Researcher: The target is a viral WGR domain-containing protein: MSITFYDCQPFPNTRIFFKARKVRDGYQGRVVTSEASAWGVCNNTYKSTVTRTTREEALTDADNAAREGARTGYVPTF

The starting antibody Fv, numbered sequentially along each chain, is: VH: EVQLVESGGGLVQPGGSLRLSCAASGFTDDDYAYHWVRQAPGKGLEWVAGIYAGDGTTYYADSVKGRFTISADTSKNTAYLQMNSLRAEDTAVYYCARGSVEYSSLPYYWGQGTLVTVSS VL: DIQMTQSPSSLSASVGDRVTITCRASQDDYMYVAWYQQKPGKAPKLLISWIDRLASGVPSRFSGSGSGTDFTLTISSLQPEDFATYYCQQSDGYRWTFGQGTKVEIK

Predicted structure:
């Protein structure tokens, strides 16, 4: 079973998840940063600016953005 | 070294009230939450309520909303669960749980539980 | 609210077996999942936090994994002390949701 997140290098209590979401005219990538604390997690969602015709393309967009976010600590516009 | 101790359980009639306490000791963090989790005899775990100690934000399971109130006194390192309008189905062992603010993990600590019996 | 559907509800296994327990979240918006072991008359014990992080003092034969809505606890070689009930748990911030539990019994 594949893991769909990266551990954030600069912030050890942060994980960066990625997924594709079906939208009206296709699929868009989603990146979710989860910051863990004693009370649970705080999630922030980043949405792609591109709508793709396939789920796989949208997932690739999100994967690429999540990898960069994990490396730098900041999710880029994607 | 860290410890959570629940108290205040007992036998109570339907419609009655009971207040549970969870005394925390040995913790060094400032940023934490308390949770109450119950387990009816022979049944699974059911989350009841949570409170964030920082700003006092509370959340409740639908099964207890309006009847139970969670609170915390940070100066005493103690959380409370006020249970009103008790029903037979509230009979359970009530556990207190508390998280940690350690950056590399989210360990959750549990007390040993206190039994609440609601019976005529 | 998120629901966690845990399966199987019970299983029988022999010492040395590989055991796999699964939980499915009703939505993919929640990213924290933990696993607990509970023996009769005792409080739950944390095994795995945040999908795959092994808790302190827990033997390495326990592991967690998951993605999307599907999460798994694996015991690579079941030991006599592992006969217990196992629960998955999800958190979306302050709120927690438990799976129904899986009782692991000796065959």
């Amino acid at each position: 079973m594949s893991i769909t997140f990266y551990d954030c290098q600069p912030f050890p209590n942060t994980r960066i998840f990625f997924k594709a979401r079906k939208v009206r005219d296709g699929y868009q990538g989603r990146v979710v940063t989860s910051e863990a604390s004693a009370w649970g997690v705080c999630n922030n969602t980043y949405k792609s600016t591109v709508t793709r015709t396939t789920r796989e393309e949208a997932l690739t967009d999100a994967d690429n953005a999540a990898r960069e976010g994990a490396r730098t600590g900041y999710v880029p516009t994607f | 070294e860290v410890q959570l101790v629940e108290s205040g359980g007992g036998l109570v009639q339907p419609g009655g009230s009971l207040r549970l306490s969870c005394a925390a000791s040995g913790f060094t963090d400032d940023d934490y939450a308390y949770h109450w989790v119950r387990q009816a005899p022979g049944k699974g775990l059911e989350w009841v309520a949570g409170i964030y100690a920082g700003d006092g934000t509370t959340y409740y399971a639908d099964s207890v909303k309006g009847r139970f109130t969670i609170s915390a006194d940070t100066s005493k390192n103690t959380a409370y669960l006020q249970m009103n309008s008790l029903r037979a189905e509230d009979t359970a062992v009530y556990y207190c749980a508390r998280g940690s603010v350690e950056y590399s993990s989210l360990p959750y600590y549990w007390g040993q539980g206190t039994l609440v019996t609601v019976s005529s | 609210d998120i629901q966690m559907t845990q399966s199987p509800s019970s299983l029988s296994a022999s010492v040395g077996d590989r055991v796999t327990i699964t939980c499915r979240a009703s939505q993919d918006d929640y990213m924290y999942v933990a696993w607990y072991q509970q023996k009769p008359g005792k409080a739950p014990k944390l095994l795995i936090s945040w999908i795959d992080r092994l808790a302190s003092g827990v033997p390495s034969r326990f592991s967690g994994s998951g993605s999307g809505t599907d999460f798994t606890l694996t015991i690579s070689s079941l030991q006599p002390e592992d006969f217990a009930t196992y629960y998955c748990q999800q958190s979306d911030g302050y709120r927690w949701t438990f799976g129904q539990g899986t009782k692991v019994e000796i065959k």

Modeller: All structures and binding changes here are computed predictions, not laboratory measurements.

Researcher: The first trial changes the heavy chain: H:tyrosine 52 to arginine and H:serine 104 to glycine. H:Tyr52 rests against target Trp39, and the H:Ser104 backbone hydrogen-bonds to target Asn13. In which direction does this push binding?

Modeller: Upward, in the prediction, so this becomes the template. Both contacts persist, H:Asp31 gains Trp39 and H:Tyr103 gains Pro12, although light-chain L:Arg53 loses its hydrogen bond to Pro12 (unprefixed residues are the target's). Glycine may let its loop settle, but neither replacement is tested alone.

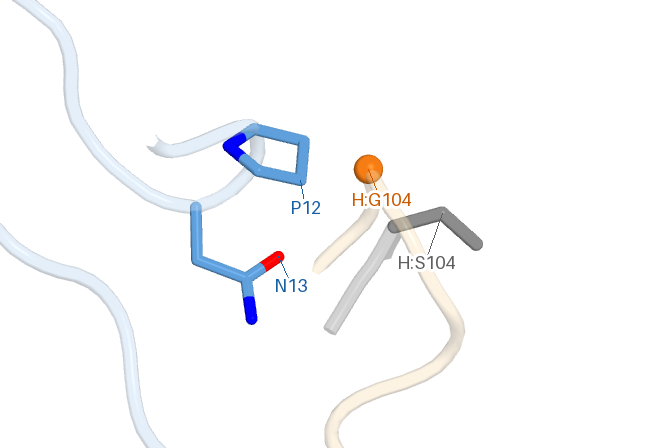
H:serine 104 to glycine near Pro12 and Asn13, with old in gray, new in orange and the target in blue. Only one of the repeated predictions is pictured each time, with dashes for its possible hydrogen bonds; only those that persist from model to model count as bonds in the text.

Researcher: H:Ser100 grazes Ala38, and L:Met31 lies against Phe17 and Val32. With H:serine 100 to alanine and L:methionine 31 to glutamate, would the binder hold on more firmly?

Modeller: No, it is predicted to hold far less firmly. No reliable pose emerges, so new contacts are unknown. Placing a charge against that hydrophobic patch may be costly.

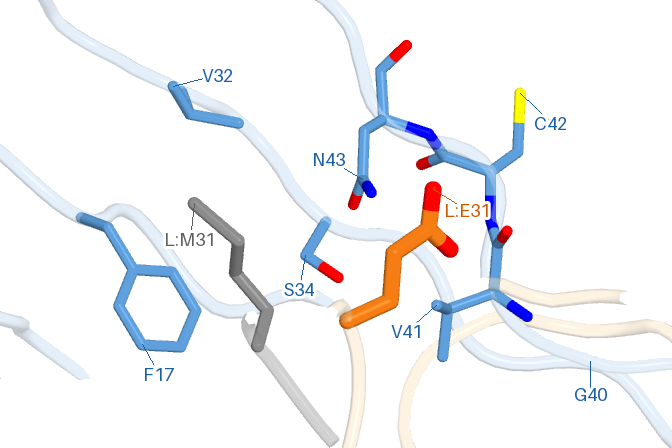
L:methionine 31 to glutamate, overlaid on the earlier pose near Phe17 and Val32.

Researcher: Suppose we introduce H:valine 101 to leucine and L:methionine 31 to leucine. H:Val101 touches Ser37 and Ala38, and L:Met31 touches Phe17 and Val32. What happens?

Modeller: Predicted binding improves, and both replacements join the template. H:Leu101 additionally reaches Asn13 and Ala36, L:Leu31 keeps only Phe17, and H:Leu106 gains Ala38. The longer side chain at H:101 plausibly covers these small residues better, though either replacement could contribute.

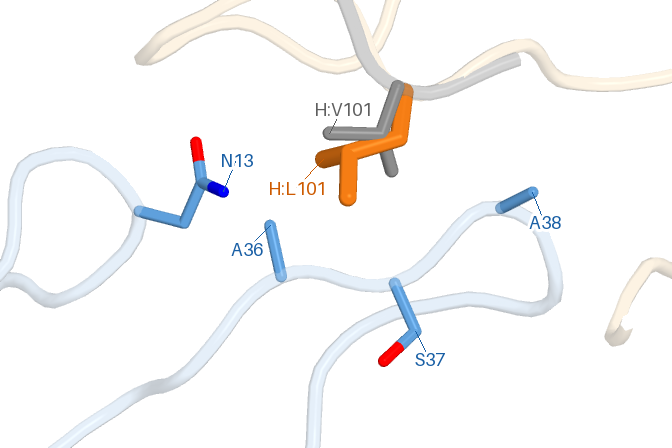
H:valine 101 to leucine beside Asn13, Ala36, Ser37 and Ala38.

Researcher: Is binding better or worse after H:aspartate 31 to valine and H:leucine 106 to asparagine? H:Asp31 touches Trp39, with a hydrogen bond between their backbones; H:Leu106 covers Ala36, Ala38 and Gly40.

Modeller: Far worse, as modelled. H:Val31 only brushes Ala38, and H:Asn106 has no stable contact. A polar amide probably suits this nonpolar patch poorly, and the Trp39 bond disappears too.

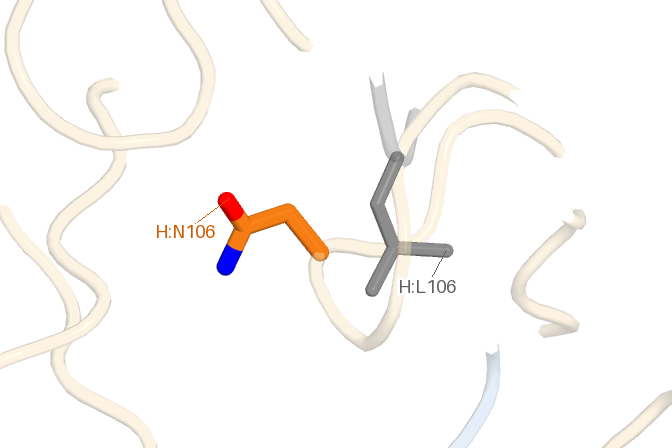
H:leucine 106 to asparagine, with the old binder overlaid on the new pose.

Researcher: Would H:leucine 106 to isoleucine with L:glycine 93 to asparagine hurt the grip? H:Leu106 covers that same patch, while L:Gly93 skims Trp39, Gly40 and Val41.

Modeller: Yes, predicted binding weakens greatly. H:Ile106 trades Ala38 for Ser37, L:Asn93 finds no lasting partner, and H:Asp31 loses its Trp39 bond. Shape may matter here as well as hydrophobicity.

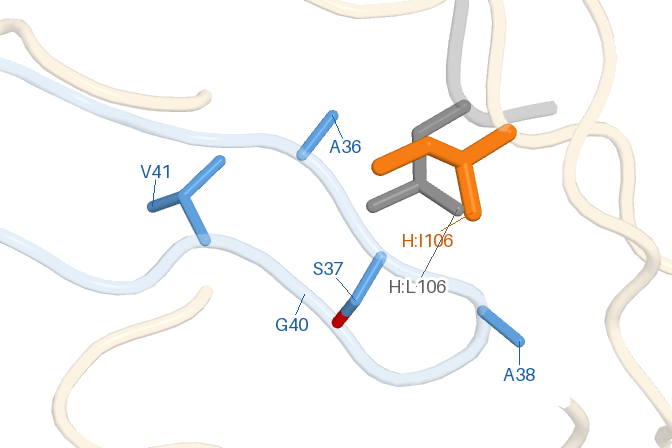
H:leucine 106 to isoleucine near Ala36, Ser37, Ala38 and Gly40.

Researcher: H:Arg52 leans on Trp39, and L:Leu31 on Phe17. Which way do H:arginine 52 to lysine and L:leucine 31 to tryptophan move binding?

Modeller: Downward, by prediction. H:Lys52 keeps Trp39, and L:Trp31 reaches Lys19 and Val32 besides Phe17. The contacts don't explain the decline.

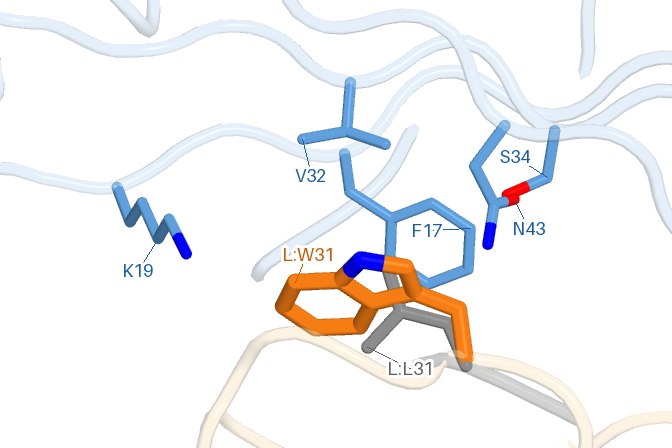
L:leucine 31 to tryptophan near Phe17, Lys19 and Val32.

Researcher: Would reverting H:arginine 52 to tyrosine and H:leucine 101 to valine give a firmer hold? H:Arg52 meets Trp39; H:Leu101 spans Asn13 and Ala36 through Ala38.

Modeller: No, the computed hold is much weaker. H:Tyr52 still meets Trp39, but H:Val101 reaches only Ala36 and Ser37, H:Asp29 loses Ala38, and H:Asp31 loses Trp39. At least one of the two template residues apparently supports this region.

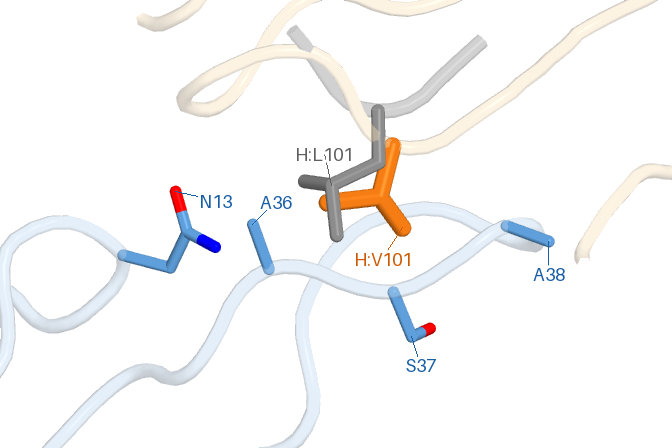
H:leucine 101 to valine beside Asn13 and Ala36 through Ala38.

Researcher: Suppose we try H:tyrosine 103 to tryptophan and L:tyrosine 32 to tryptophan. The tyrosines contact Pro12 and Val41, respectively. What follows?

Modeller: Expected binding falls sharply. L:Trp32 retains Val41, but H:Trp103 merely grazes Pro12 and Asn13, and the first heavy-chain loop loses its Ala38 contacts and Trp39 bond. The larger rings may shift the binder.

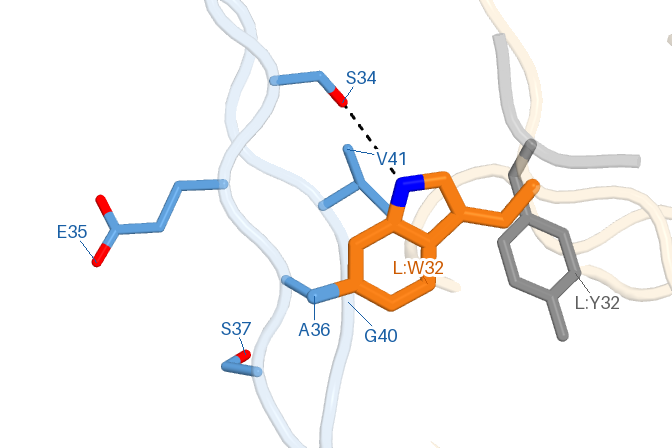
L:tyrosine 32 to tryptophan near Ala36 and Val41.

Researcher: H:Ala53 has no stable contact, and L:Leu31 touches Phe17. Better or worse after H:alanine 53 to proline and L:leucine 31 to glutamate?

Modeller: Much worse, the prediction says. L:Glu31 touches Phe17, Val32 and Ser34 and forms a salt bridge with Lys19. H:Pro53 brushes Trp39, which H:Asp31 loses. The bridge may not repay burying a charge, or proline may distort its loop.

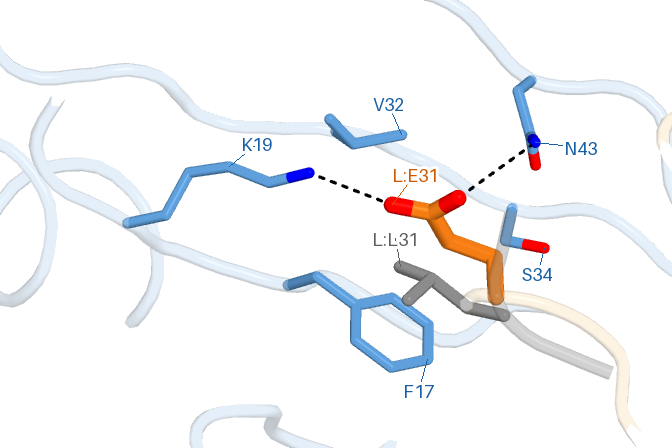
L:leucine 31 to glutamate near Phe17, Lys19 and Val32.

Researcher: Would H:leucine 101 to threonine with L:tyrosine 94 to lysine hurt? H:Leu101 covers Asn13 and Ala36 through Ala38; L:Tyr94 sits against Trp39.

Modeller: Yes, modelled binding suffers badly. H:Thr101 only skims Ser37 and Ala38, and L:Lys94 makes no lasting contact. Lost nonpolar packing probably outweighs a new hydrogen bond from H:Tyr108 to the Ala38 backbone.

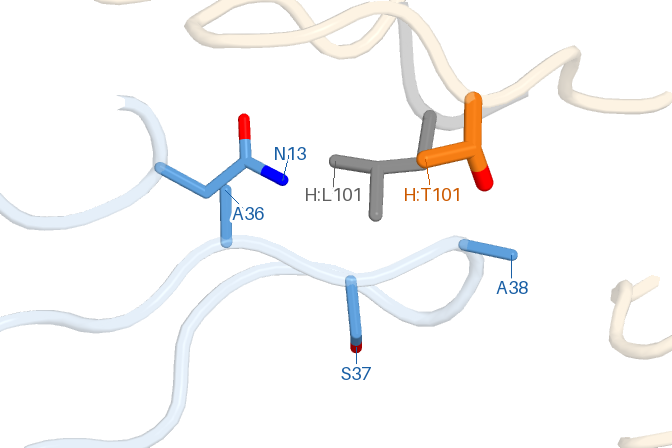
H:leucine 101 to threonine near Ser37 and Ala38.

Researcher: H:Tyr108 lightly touches Trp39 and Gly40, and L:Leu31 meets Phe17. Where do H:tyrosine 108 to aspartate and L:leucine 31 to valine push binding?

Modeller: Steeply downward, as computed. L:Val31 keeps Phe17, H:Asp108 has no steady partner, and the first heavy-chain loop loosens from Ala38 and Trp39. The tyrosine may support the interface indirectly, or valine may fit less well.

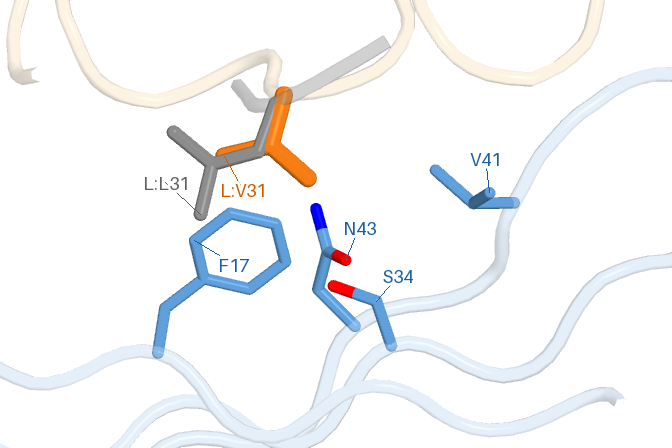
L:leucine 31 to valine near Phe17 and Ser34.

Researcher: With H:alanine 33 to leucine and L:leucine 31 to arginine, is the hold firmer? H:Ala33 nestles against Trp39, and L:Leu31 against Phe17.

Modeller: No, the predicted hold is far looser. H:Leu33 just brushes Ala38 and Trp39, and L:Arg31 has no stable contact. Leucine may crowd the Trp39 site, while arginine brings positive charge to a hydrophobic patch near Lys19.

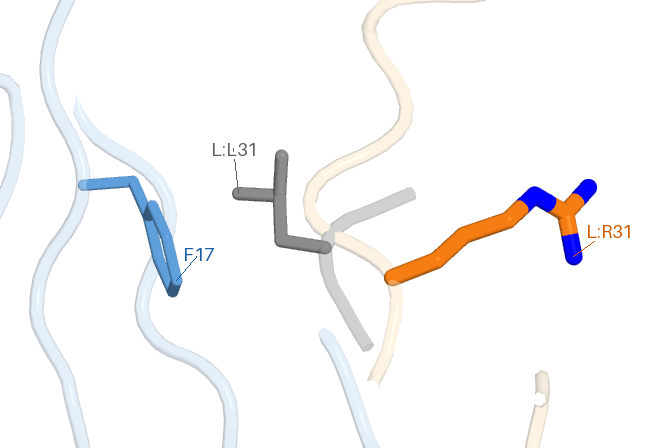
L:leucine 31 to arginine near Phe17.

Researcher: Suppose we make L:aspartate 29 to methionine and L:aspartate 92 to glutamine. L:Asp29 forms salt bridges with Lys19 and Arg21; L:Asp92 grazes Val41. What happens?

Modeller: Binding is expected to weaken severely, and the pose is too uncertain to read. Removing negative charge opposite those basic residues is a plausible cause.

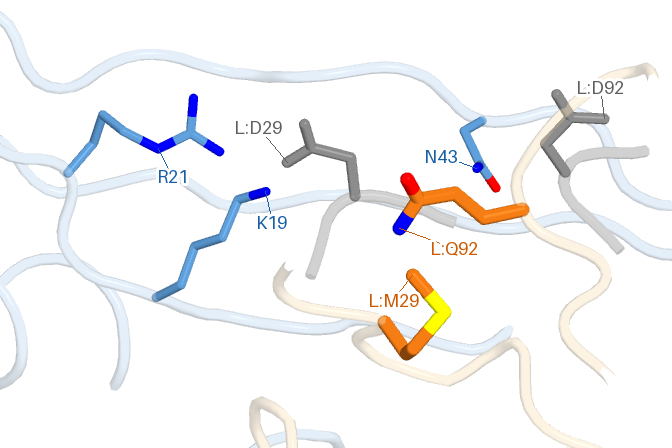
L:aspartate 29 to methionine and L:aspartate 92 to glutamine, overlaid on the earlier pose near Lys19, Arg21 and Asn43.

Researcher: Better or worse with H:leucine 101 to threonine and H:glycine 104 to leucine? H:Leu101 spans Asn13 and Ala36 through Ala38; the H:Gly104 backbone hydrogen-bonds to Asn13.

Modeller: Far worse, by prediction. H:Thr101 scarcely reaches Ala38, and H:Leu104 touches Asn13 without the hydrogen bond. Threonine probably covers too little, and losing glycine may reshape the loop.

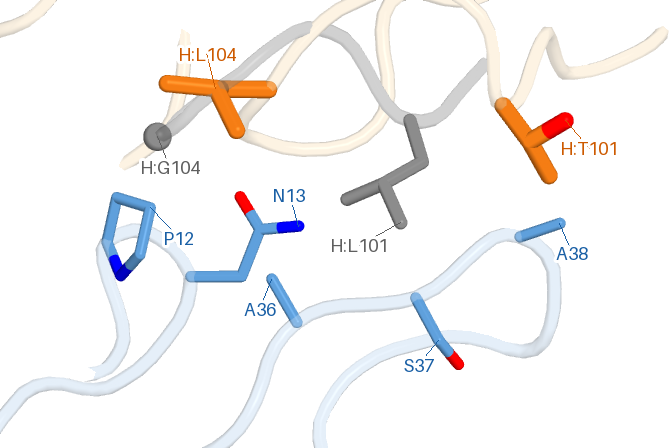
H:leucine 101 to threonine and H:glycine 104 to leucine near Asn13 and Ala38.

Researcher: Would H:leucine 101 to valine with H:tyrosine 103 to aspartate hurt the grip? H:Leu101 covers that same stretch, and H:Tyr103 rests on Pro12.

Modeller: Yes, computed binding drops greatly. H:Val101 retains only Ser37, H:Asp103 hardly reaches Pro12, and H:Asp31 loses Trp39. Both new side chains seem too short to maintain the packing.

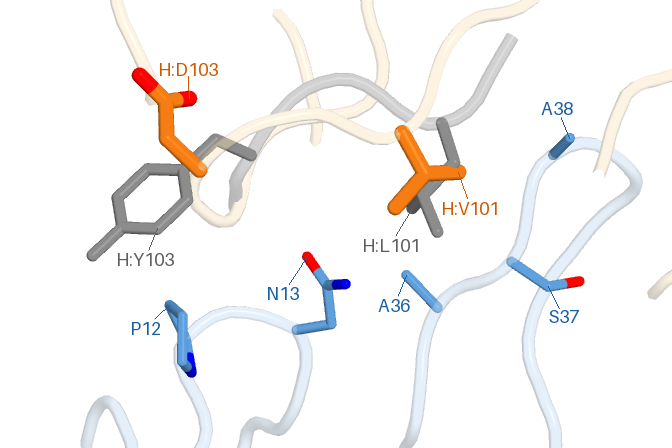
H:leucine 101 to valine and H:tyrosine 103 to aspartate near Pro12 and Ser37.

Researcher: Which design is best overall?

Modeller: The template from the third trial, carrying H:Arg52, H:Leu101, H:Gly104 and L:Leu31. It has a confidently modelled interface and is predicted to bind far better than the start: VH: EVQLVESGGGLVQPGGSLRLSCAASGFTDDDYAYHWVRQAPGKGLEWVAGIRAGDGTTYYADSVKGRFTISADTSKNTAYLQMNSLRAEDTAVYYCARGSLEYGSLPYYWGQGTLVTVSS VL: DIQMTQSPSSLSASVGDRVTITCRASQDDYLYVAWYQQKPGKAPKLLISWIDRLASGVPSRFSGSGSGTDFTLTISSLQPEDFATYYCQQSDGYRWTFGQGTKVEIK

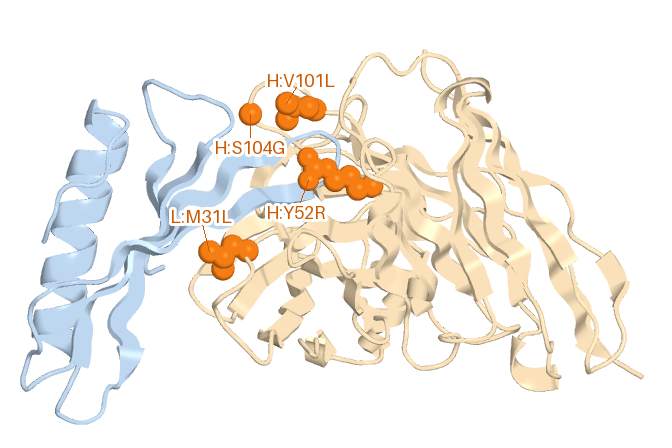
The final complex, with the target pale blue, the binder pale orange and changed side chains as orange spheres.

Researcher: What does this target want from a binder?

Modeller: The predictions favor leucines at H:101 and H:106 over the small residues around Ala36 and Ala38, tyrosine at H:103 against Pro12, and glycine at H:104 with its backbone bonded to Asn13. Around Trp39 they favor small H:Ala33, H:Arg52, aromatic L:Tyr94 and the H:Asp31 backbone bond, which many poorer variants lose.

On the target's strands, they favor leucine at L:31 against Phe17 and acidic L:28 and L:29 facing Lys19 and Arg21. L:Trp50 lies across the strands, while L:Asp52 and L:Arg53 pair with Arg15 and Asp7, though these three and L:Asp28 are never varied.

They disfavor charge at L:31, shorter side chains at H:101, a polar one at H:106, and extra bulk at H:33 or H:104. Because every trial pairs two replacements, each single-position preference remains an inference.